# Antibody Fv substitutions against a Bacillota cyclophilin-like protein

Target, a cyclophilin-like domain-containing protein from Bacillota: MPAAEQLVRVTDSQGTTLTLHLNGSPAAKDLCAQLPLDIAVENYSTNEKIFYPPKKLNTADTPMAKPKVGMVAYYAPWDDVVLFYAPLNGGELYELGYVEEDAGQIEKLSGTLHIEQVHP

Starting Fv, numbered sequentially along each chain: VH: EVQLEESGPELVKPGASVKISCKASGYTLDDFLTNWLRQKPGQGLEWIGWVWLGISNYNEKFKDKATLTADTSSSIVYMHLSSLTSDDNAVYFCTRATLFQTFDYWGEGTLLTVSS VL: DILMTQTPLSLPVSLGDQASISCRSSQSLVFQNGINPLEWYLQKPGQSPTLLIYKASDRYSGVPDRFSGSGSGTDFTLKISRVEAEDLGVYYCFQNRDGPLTFGAGTKLEVK

Folding the sequences together gives this model.
Amino acid sequence: MPAAEQLVRVTDSQGTTLTLHLNGSPAAKDLCAQLPLDIAVENYSTNEKIFYPPKKLNTADTPMAKPKVGMVAYYAPWDDVVLFYAPLNGGELYELGYVEEDAGQIEKLSGTLHIEQVHP
Amino acid sequence: EVQLEESGPELVKPGASVKISCKASGYTLDDFLTNWLRQKPGQGLEWIGWVWLGISNYNEKFKDKATLTADTSSSIVYMHLSSLTSDDNAVYFCTRATLFQTFDYWGEGTLLTVSS
Amino acid sequence: DILMTQTPLSLPVSLGDQASISCRSSQSLVFQNGINPLEWYLQKPGQSPTLLIYKASDRYSGVPDRFSGSGSGTDFTLKISRVEAEDLGVYYCFQNRDGPLTFGAGTKLEVK
């Protein structure tokens, strides 16, 4: 049975866990094709958690969107995946999906992430 | 035309509270963070925090001093400052943040004077 | 907290001189992708600050090309190739790498 949505588990070294619901876009599929990952997360300013997938994501046919709380996005000028826990307006932002957990859980992420696809 | 119009100067007594307003025009508040900064006389700039809709984030230094709210229907952002002392004497600026928390438009500043 | 240290605190110049202002952060600002979230603002007397430079080296719209920013990591510089009267005021560096967002103490550019 084809999957219309992909589930991704993110776990940091402190035990903070997020579930990402990724859409079927080419960019989201490219992210999943690079999993599993062990990769540093960075704070950006006061409103984002970011990490840099090893390979650029293909943004063709991927919807652009305004940021919103809990969105998983790809910011093409930086080649980074963004987990929003507060809004940031910005240029070439491509929606990959959303985080199941709330903003407070996203804000707790730190250090090195283990990122893996969840298979039913 | 993007503009941020702050409320006028405030003269208050120690221990009082004050509410400073920032009216945004030329853009939709929902699309940007509105930040507040403080500048004490003859000193530099300090970041207080930002507000977006019902969500806010604060510099820990100001967490018990400032409360930021937004009224999107009127396009006004408010900063409430409590338990005022002479240490709160300053000009207070509201700003619009763009990509990366870059402050591209600023209010004129609101002078707050707490007199004993 | 990321401490931002500016030098000098006062910079007297003659009009037409080159000016150079230093900003040093207490920890590296650079992201893994090489971008530095370091900005420069000018506050002219009696006015609100205005944005000059973002990402350490990018001029904001309408900013004359006599303003240039450089640096990476912890050490940043703002240069003004030929100071004009309209450039006088206090220059602030600012980091938006991490909260709390912090400014340097300012550098007052003034006529000798």
């Amino acid at each position: 049975m084809p999957a219309a949505e992909q589930l991704v588990r993110v776990t940091d070294s402190q035990g903070t866990t997020l579930t990402l619901h990724l859409n079927g876009s080419p960019a989201a599929k490219d992210l999943c094709a690079q999993l599993p990952l062990d990769i540093a997360v960075e704070n950006y300013s006061t409103n984002e958690k970011i990490f840099y997938p090893p390979k650029k994501l293909n943004t063709a046919d991927t919807p652009m969107a305004k940021p919103k709380v809990g969105m998983v996005a790809y910011y093409a000028p930086w080649d980074d995946v963004v987990l929003f826990y507060a809004p940031l307006n910005g240029g070439e932002l491509y929606e990959l999906g959303y985080v199941e957990e709330d903003a407070g859980q996203i804000e707790k992420l730190s250090g090195t992430l283990h990122i893996e696809q969840v298979h039913p | 035309e993007v503009q941020l119009e702050e409320s006028g100067p405030e003269l208050v007594k120690p221990g009082a509270s004050v509410k400073i307003s920032c009216k945004a025009s030329g853009y939709t508040l929902d699309d940007f963070l509105t930040n507040w900064l403080r500048q004490k006389p003859g000193q530099g700039l300090e970041w207080i925090g930002w507000v977006w809709l019902g969500i806010s984030n604060y510099n820990e230094k100001f967490k018990d001093k400032a409360t930021l709210t937004a009224d999107t229907s009127s396009s006004i952002v408010y900063m409430h400052l409590s338990s005022l002392t002479s240490d709160d004497n300053a000009v207070y600026f509201c700003t619009r943040a763009t990509l990366f928390q870059t402050f591209d438009y600023w209010g004129e500043g609101t002078l707050l004077t707490v007199s004993s | 907290d990321i401490l931002m240290t500016q030098t000098p605190l006062s910079l007297p110049v003659s009009l037409g001189d080159q000016a150079s202002i230093s900003c040093r952060s207490s920890q590296s600002l650079v992201f893994q992708n090489g971008i530095n979230p370091l900005e420069w603002y000018l506050q002219k007397p009696g006015q609100s600050p205005t944005l000059l430079i973002y990402k350490a080296s990018d001029r904001y719209s309408g900013v004359p090309d006599r303003f240039s920013g450089s640096g990476s990591g912890t050490d940043f510089t703002l240069k003004i190739s030929r100071v004009e009267a309209e450039d006088l005021g206090v220059y602030y560096c600012f980091q938006n790498r991490d909260g709390p967002l912090t400014f340097g103490a300012g550098t007052k550019l003034e006529v000798k």

All structures were modelled, and the effect of each substitution on binding was computed rather than measured.

## 1. Light F31L

Light F31L, in CDR-L1, gave a predicted gain. The phenylalanine had packed against target Y44, I50 and W78. Leucine kept Y44 and W78 and exchanged I50 for E42. Light P37 also settled against target Y44, although light N33 left target W78 and heavy D31 lost its salt bridge to target K66. A smaller hydrophobic group may have fitted more easily beside the target's rings. This mutant became the parent.

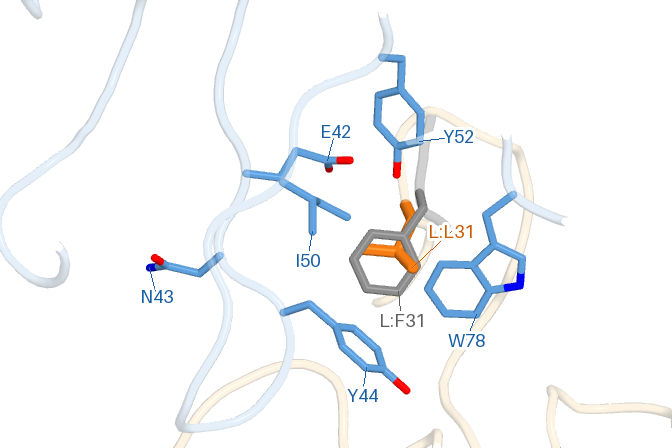
Light F31L near target E42, Y44, I50 and W78, with the old side chain gray, the new one orange and target residues blue. The close-ups each come from a single predicted structure, whose polar contacts are dashed; the text follows the consensus of the predictions, so the two can differ.

## 2. Heavy T98S

With heavy T98S, in CDR-H3, computed binding went down. Threonine had made no steady target contact, whereas serine formed a backbone hydrogen bond with target N89, and the salt bridge from heavy D31 to target K66 returned. These added contacts did not explain the loss. The parent was kept.

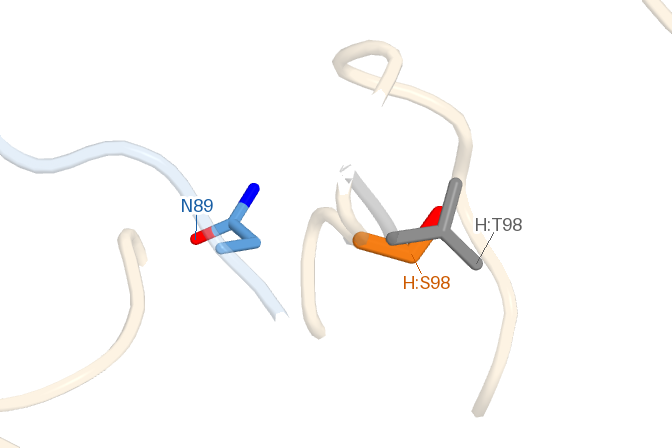
Heavy T98S beside target N89.

## 3. Heavy W52Y and L99K

Heavy W52Y and L99K together raised computed binding and were carried forward. In CDR-H2, tryptophan had spread over target P67, K68, V69, A86 and P87, while tyrosine rested only on P87. In CDR-H3, lysine gave up leucine's contacts with target N89 and G90 but still packed on Y75 and L88, and added a hydrogen bond to Y75. Its long stem and polar tip plausibly suited that mixed surface.

Heavy D31 regained target K66 and made a backbone hydrogen bond with G90. Heavy L33 reached target N89, and heavy F100 lost its backbone bond to target Y44. Neither substitution could be credited alone.

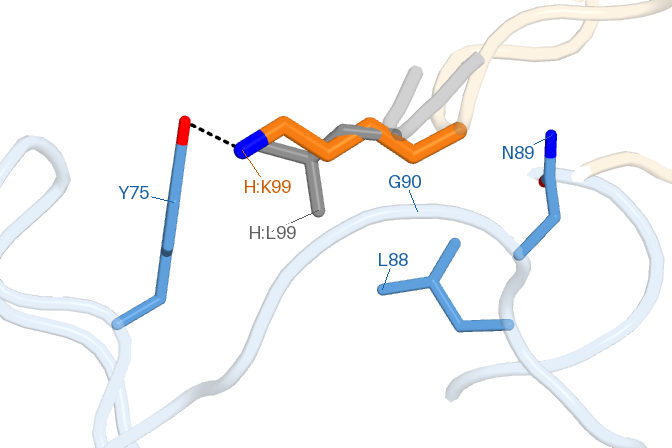
Heavy L99K with target Y75, L88, N89 and G90.

## 4. Heavy D31F and Y52G

Combining heavy D31F and Y52G brought a predicted loss. Phenylalanine in CDR-H1 kept the backbone bond with target G90 and packed on P67, but could not pair with K66. Glycine only grazed target P87, where the tyrosine had lain. Heavy L53 moved onto target P67 and P87, heavy T98 made a backbone bond with target N89, and heavy K99 left target L88. The new contacts apparently did not repay the missing charge pair and ring, and the parent stood.

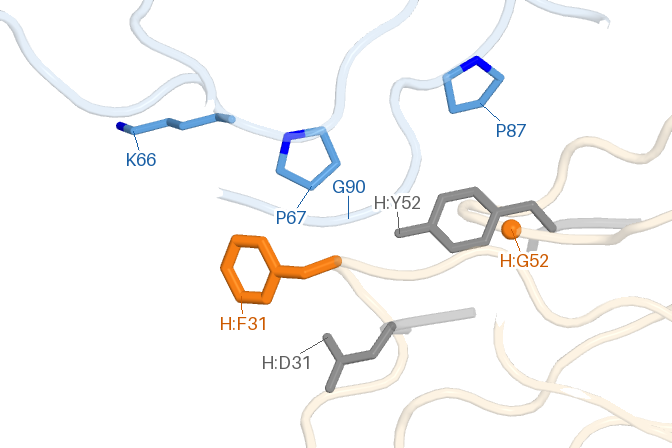
Heavy D31F and Y52G near target K66, P67, P87 and G90.

## 5. Heavy D31E with light L31F, N33Y and R97F

Heavy D31E with light L31F, N33Y and R97F produced a large predicted loss and was dropped. The mutant could not be placed reliably, so its contacts were unknown. In the parent, heavy D31 had held target K66 and G90, light L31 had packed on target E42, Y44 and W78, and light N33 on target Y52. Light R97, in CDR-L3, had formed a salt bridge with target E42 and hydrogen bonds to the N43 and S45 backbone. Losing that charge was one plausible cause among several.

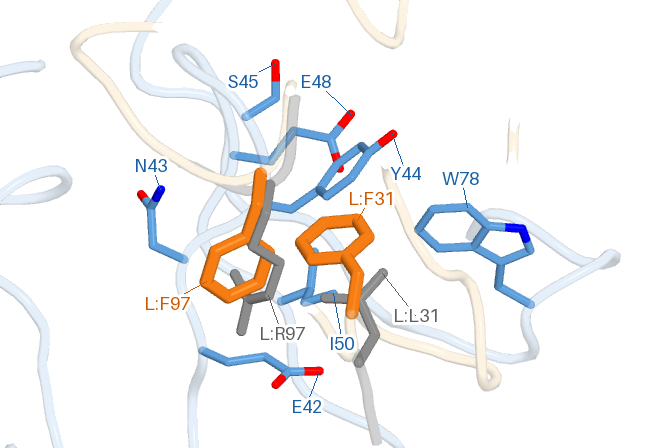
Light L31F and R97F near target E42, Y44, S45 and W78, with the mutant laid onto the parent's pose.

## 6. Heavy D31S with light N96L, D98E and G99N

Computed binding fell steeply for heavy D31S with light N96L, D98E and G99N. Heavy S31 lost the bonds to target K66 and G90. In CDR-L3, light E98 lacked the aspartate's hydrogen bond to target N43, and light N99 lacked the glycine's backbone bond to target S45. Light L96 formed its own backbone bond to that serine, and heavy I55 reached target V69, but heavy L33 and W50 came off target N89 and P87, respectively. Polar contacts had gone on both chains, leaving no single substitution to blame. None was retained.

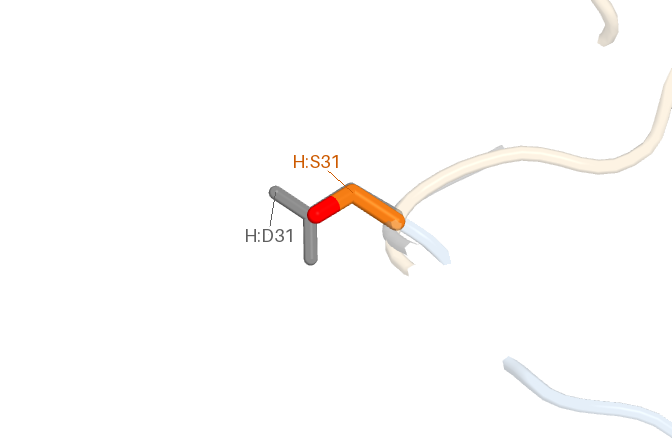
Heavy D31S, with the parent laid onto the mutant's pose and no target residue close enough to draw.

## 7. Light G99Q

Light G99Q alone caused a large predicted loss, and the parent stayed. Glycine had shared a backbone hydrogen bond with target S45, but the glutamine mutant had no dependable position on the target. The close approach of the two backbones may have left no room for a side chain, or the loop may have needed glycine's flexibility.

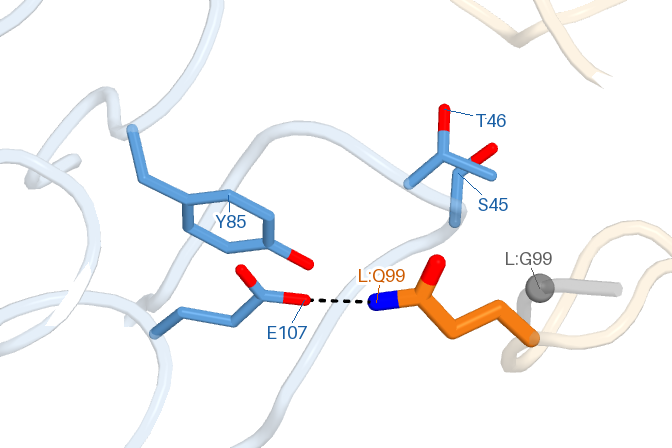
Light G99Q near target S45, T46, Y85 and E107.

## 8. Light G99A

Light G99A lowered computed binding and was not kept. Alanine only brushed target S45 and T46, without the glycine's backbone bond, and heavy K99 and F100 both stopped packing on target Y75. Even a methyl group seemed enough to disturb the fit, though it cost less than glutamine had.

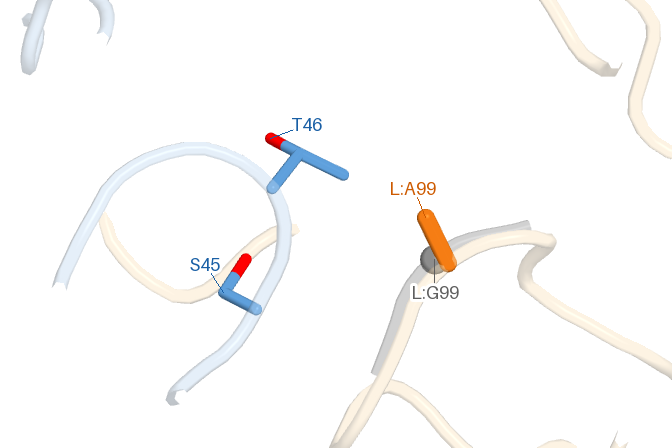
Light G99A beside target S45 and T46.

## 9. Heavy F32A and F100W

A large predicted loss followed heavy F32A and F100W, so the parent was unchanged. Heavy position 32, in CDR-H1, scarcely met target N89 with either residue. In CDR-H3, tryptophan kept the phenylalanine's packing on target Y44 and W78 but lost Y75. That small difference hardly explained the size of the loss. The larger ring may have fitted poorly, or alanine may have left CDR-H1 less well supported.

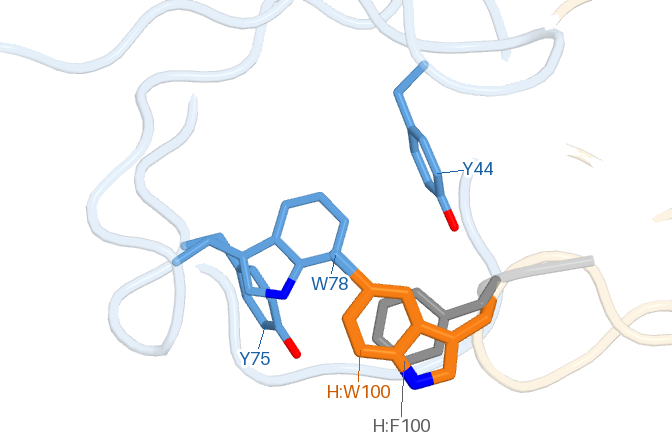
Heavy F100W among target Y44, Y75 and W78.

## 10. Heavy D31E and light N33G

Pairing heavy D31E with light N33G sent computed binding far down, and both were discarded. No trustworthy arrangement of the complex emerged. Glutamate preserved the charge that had paired with target K66 but lengthened its reach, while glycine removed the side chain that had lain against target Y52. Either could have mattered.

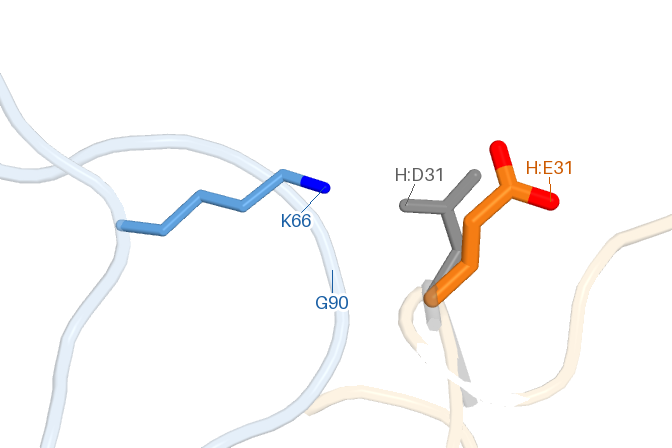
Heavy D31E near target K66 and G90, with the mutant laid onto the parent's pose.

## 11. Light R97Y

For light R97Y, the predicted loss was large, and the parent kept its arginine. Tyrosine preserved the backbone bond with target S45 but lost the salt bridge to E42 and the hydrogen bond to the N43 backbone. Arginine's charged, hydrogen-donating tip therefore appeared to be what this site needed, consistent with the phenylalanine in mutant 5.

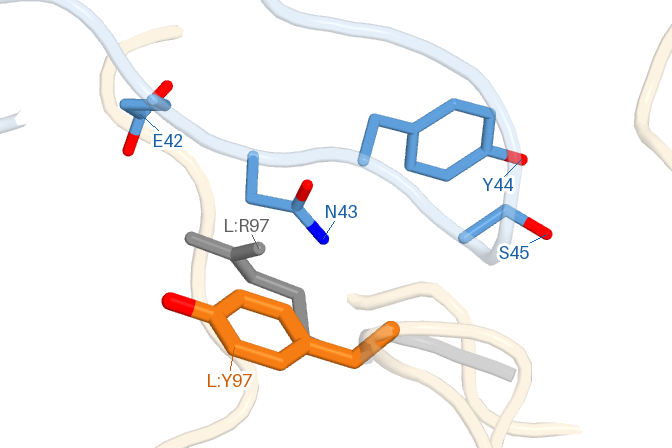
Light R97Y beside target E42, N43, Y44 and S45.

## 12. Heavy F32M

Heavy F32M led to a predicted loss and was set aside. Phenylalanine had only skimmed target N89, and methionine did no more at G90, so the contacts offered no explanation. Taken with the alanine in mutant 9, this suggested that the ring helped shape the antibody's own loop.

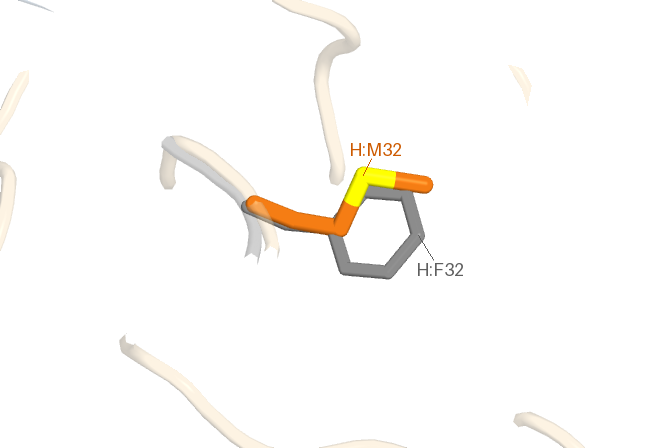
Heavy F32M, with the parent laid onto the mutant's pose and no target residue near enough to show.

## 13. Heavy L33Q and L53E

Computed binding went up with heavy L33Q and L53E, making this the new parent. In CDR-H1, glutamine traded leucine's packing on target N89 for glancing contact with N47, P87 and L88. In CDR-H2, glutamate formed a salt bridge with target K66, where leucine had made no steady contact. Heavy Y52 gained target L88, while heavy D31 lost its backbone bond to target G90. Another acid near the lysine was a plausible benefit, but was not tested separately.

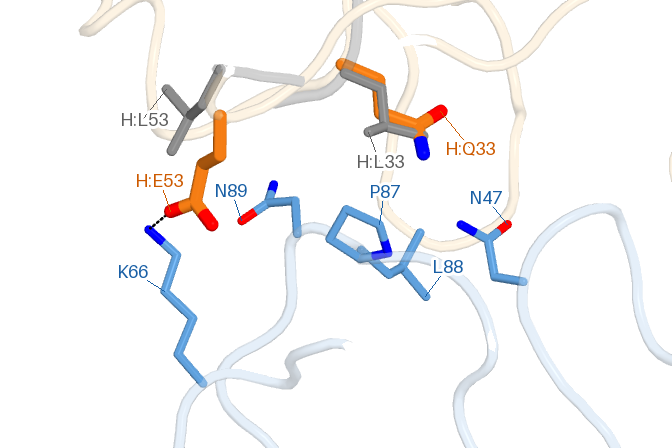
Heavy L33Q and L53E with target N47, K66, P87, L88 and N89.

## 14. Heavy F100S and light N96D

Heavy F100S with light N96D yielded a predicted gain, and both passed into the parent. Serine gave up nearly all of the phenylalanine's packing on target Y44, Y75 and W78. Neighbouring heavy K99, however, now packed on target Y44, E48 and W78, which suggested that removing the ring had made room for it. Light D96 hydrogen-bonded to and packed on target Y44, which the asparagine had only grazed. Light L31 left that tyrosine, and heavy Y52 left target L88 and N89. Each substitution's share remained unknown.

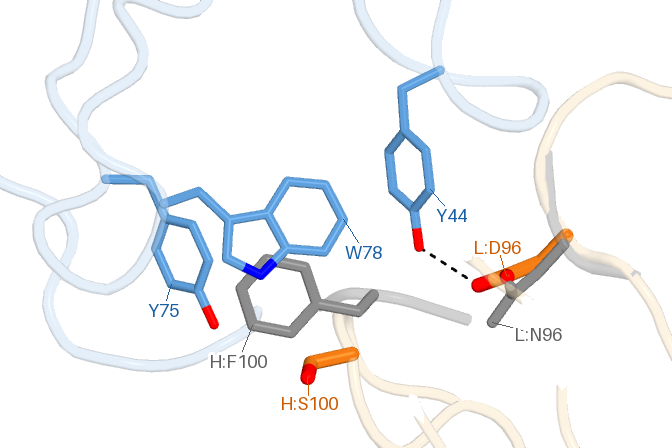
Heavy F100S near target Y44, Y75 and W78, with the parent laid onto the mutant's pose.

## 15. Heavy I55Y and T102P with light V30R and Q32L

Heavy I55Y and T102P with light V30R and Q32L increased computed binding and were kept. In CDR-H2, tyrosine extended isoleucine's contact with target P87 to V69, perhaps covering that hydrophobic patch better. In CDR-L1, leucine retained glutamine's backbone bond to target E42 and its packing on E42 and Y52. Heavy position 102 and light position 30 had no steady target contact before or after.

Light K55 gained a hydrogen bond to target Y44, while light D96 stopped packing on it and light N33 lost a bond to the target W78 backbone. The gain belonged to the set as a whole.

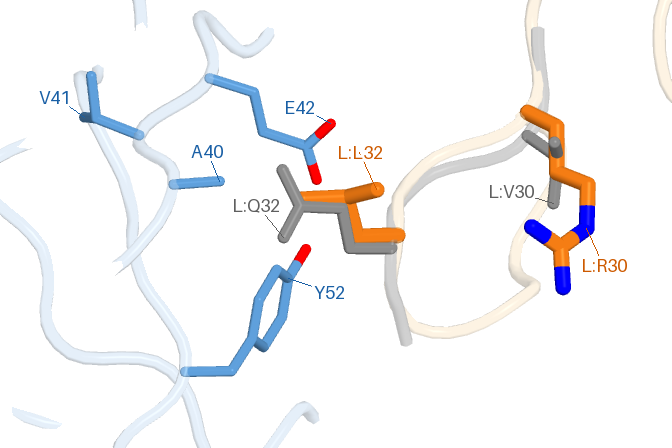
Light Q32L and V30R near target A40, V41, E42 and Y52.

## What the predictions favored

Mutant 15 was the best overall, with a confidently modelled interface and a large predicted gain over the start. It carried heavy L33Q, W52Y, L53E, I55Y, L99K, F100S and T102P, and light V30R, F31L, Q32L and N96D.

Final Fv: VH: EVQLEESGPELVKPGASVKISCKASGYTLDDFQTNWLRQKPGQGLEWIGWVYEGYSNYNEKFKDKATLTADTSSSIVYMHLSSLTSDDNAVYFCTRATKSQPFDYWGEGTLLTVSS VL: DILMTQTPLSLPVSLGDQASISCRSSQSLRLLNGINPLEWYLQKPGQSPTLLIYKASDRYSGVPDRFSGSGSGTDFTLKISRVEAEDLGVYYCFQDRDGPLTFGAGTKLEVK

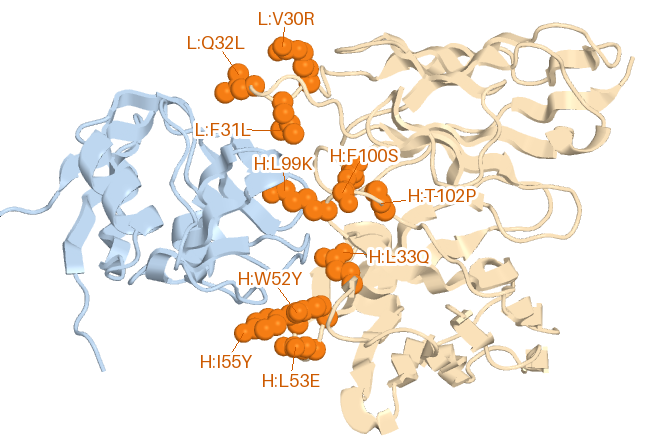
The final complex, with the target pale blue, the Fv pale orange and side chains that differ from the start as orange spheres.

At the centre, the predictions favored a long, positive side chain. Heavy K99 packed among target Y44, Y75, W78 and L88 and formed salt bridges with E48 and D80, with a small serine next to it at heavy 100. Target Y44 also took hydrogen bonds from light D96 and K55.

Along target E42 to S45, the predictions favored arginine at light 97, aspartate at light 98 to bond with target N43, and glycine at light 99, even though the glycine's backbone bond was not seen in the final model. Aliphatic light L31, L32 and I35 packed around target E42, Y52 and W78.

On the heavy side, aromatic W50, Y52 and Y55 covered target P87 and its neighbours, and W50 hydrogen-bonded to target T46. Acids suited target K66, whose final partners were heavy D30 and D31 rather than E53.

The clearest things to avoid were a side chain at light 99, an aromatic in place of light R97, and the replacements tried at heavy T98 and F32. Every mutant that changed heavy D31 also showed a predicted loss, though always alongside other substitutions.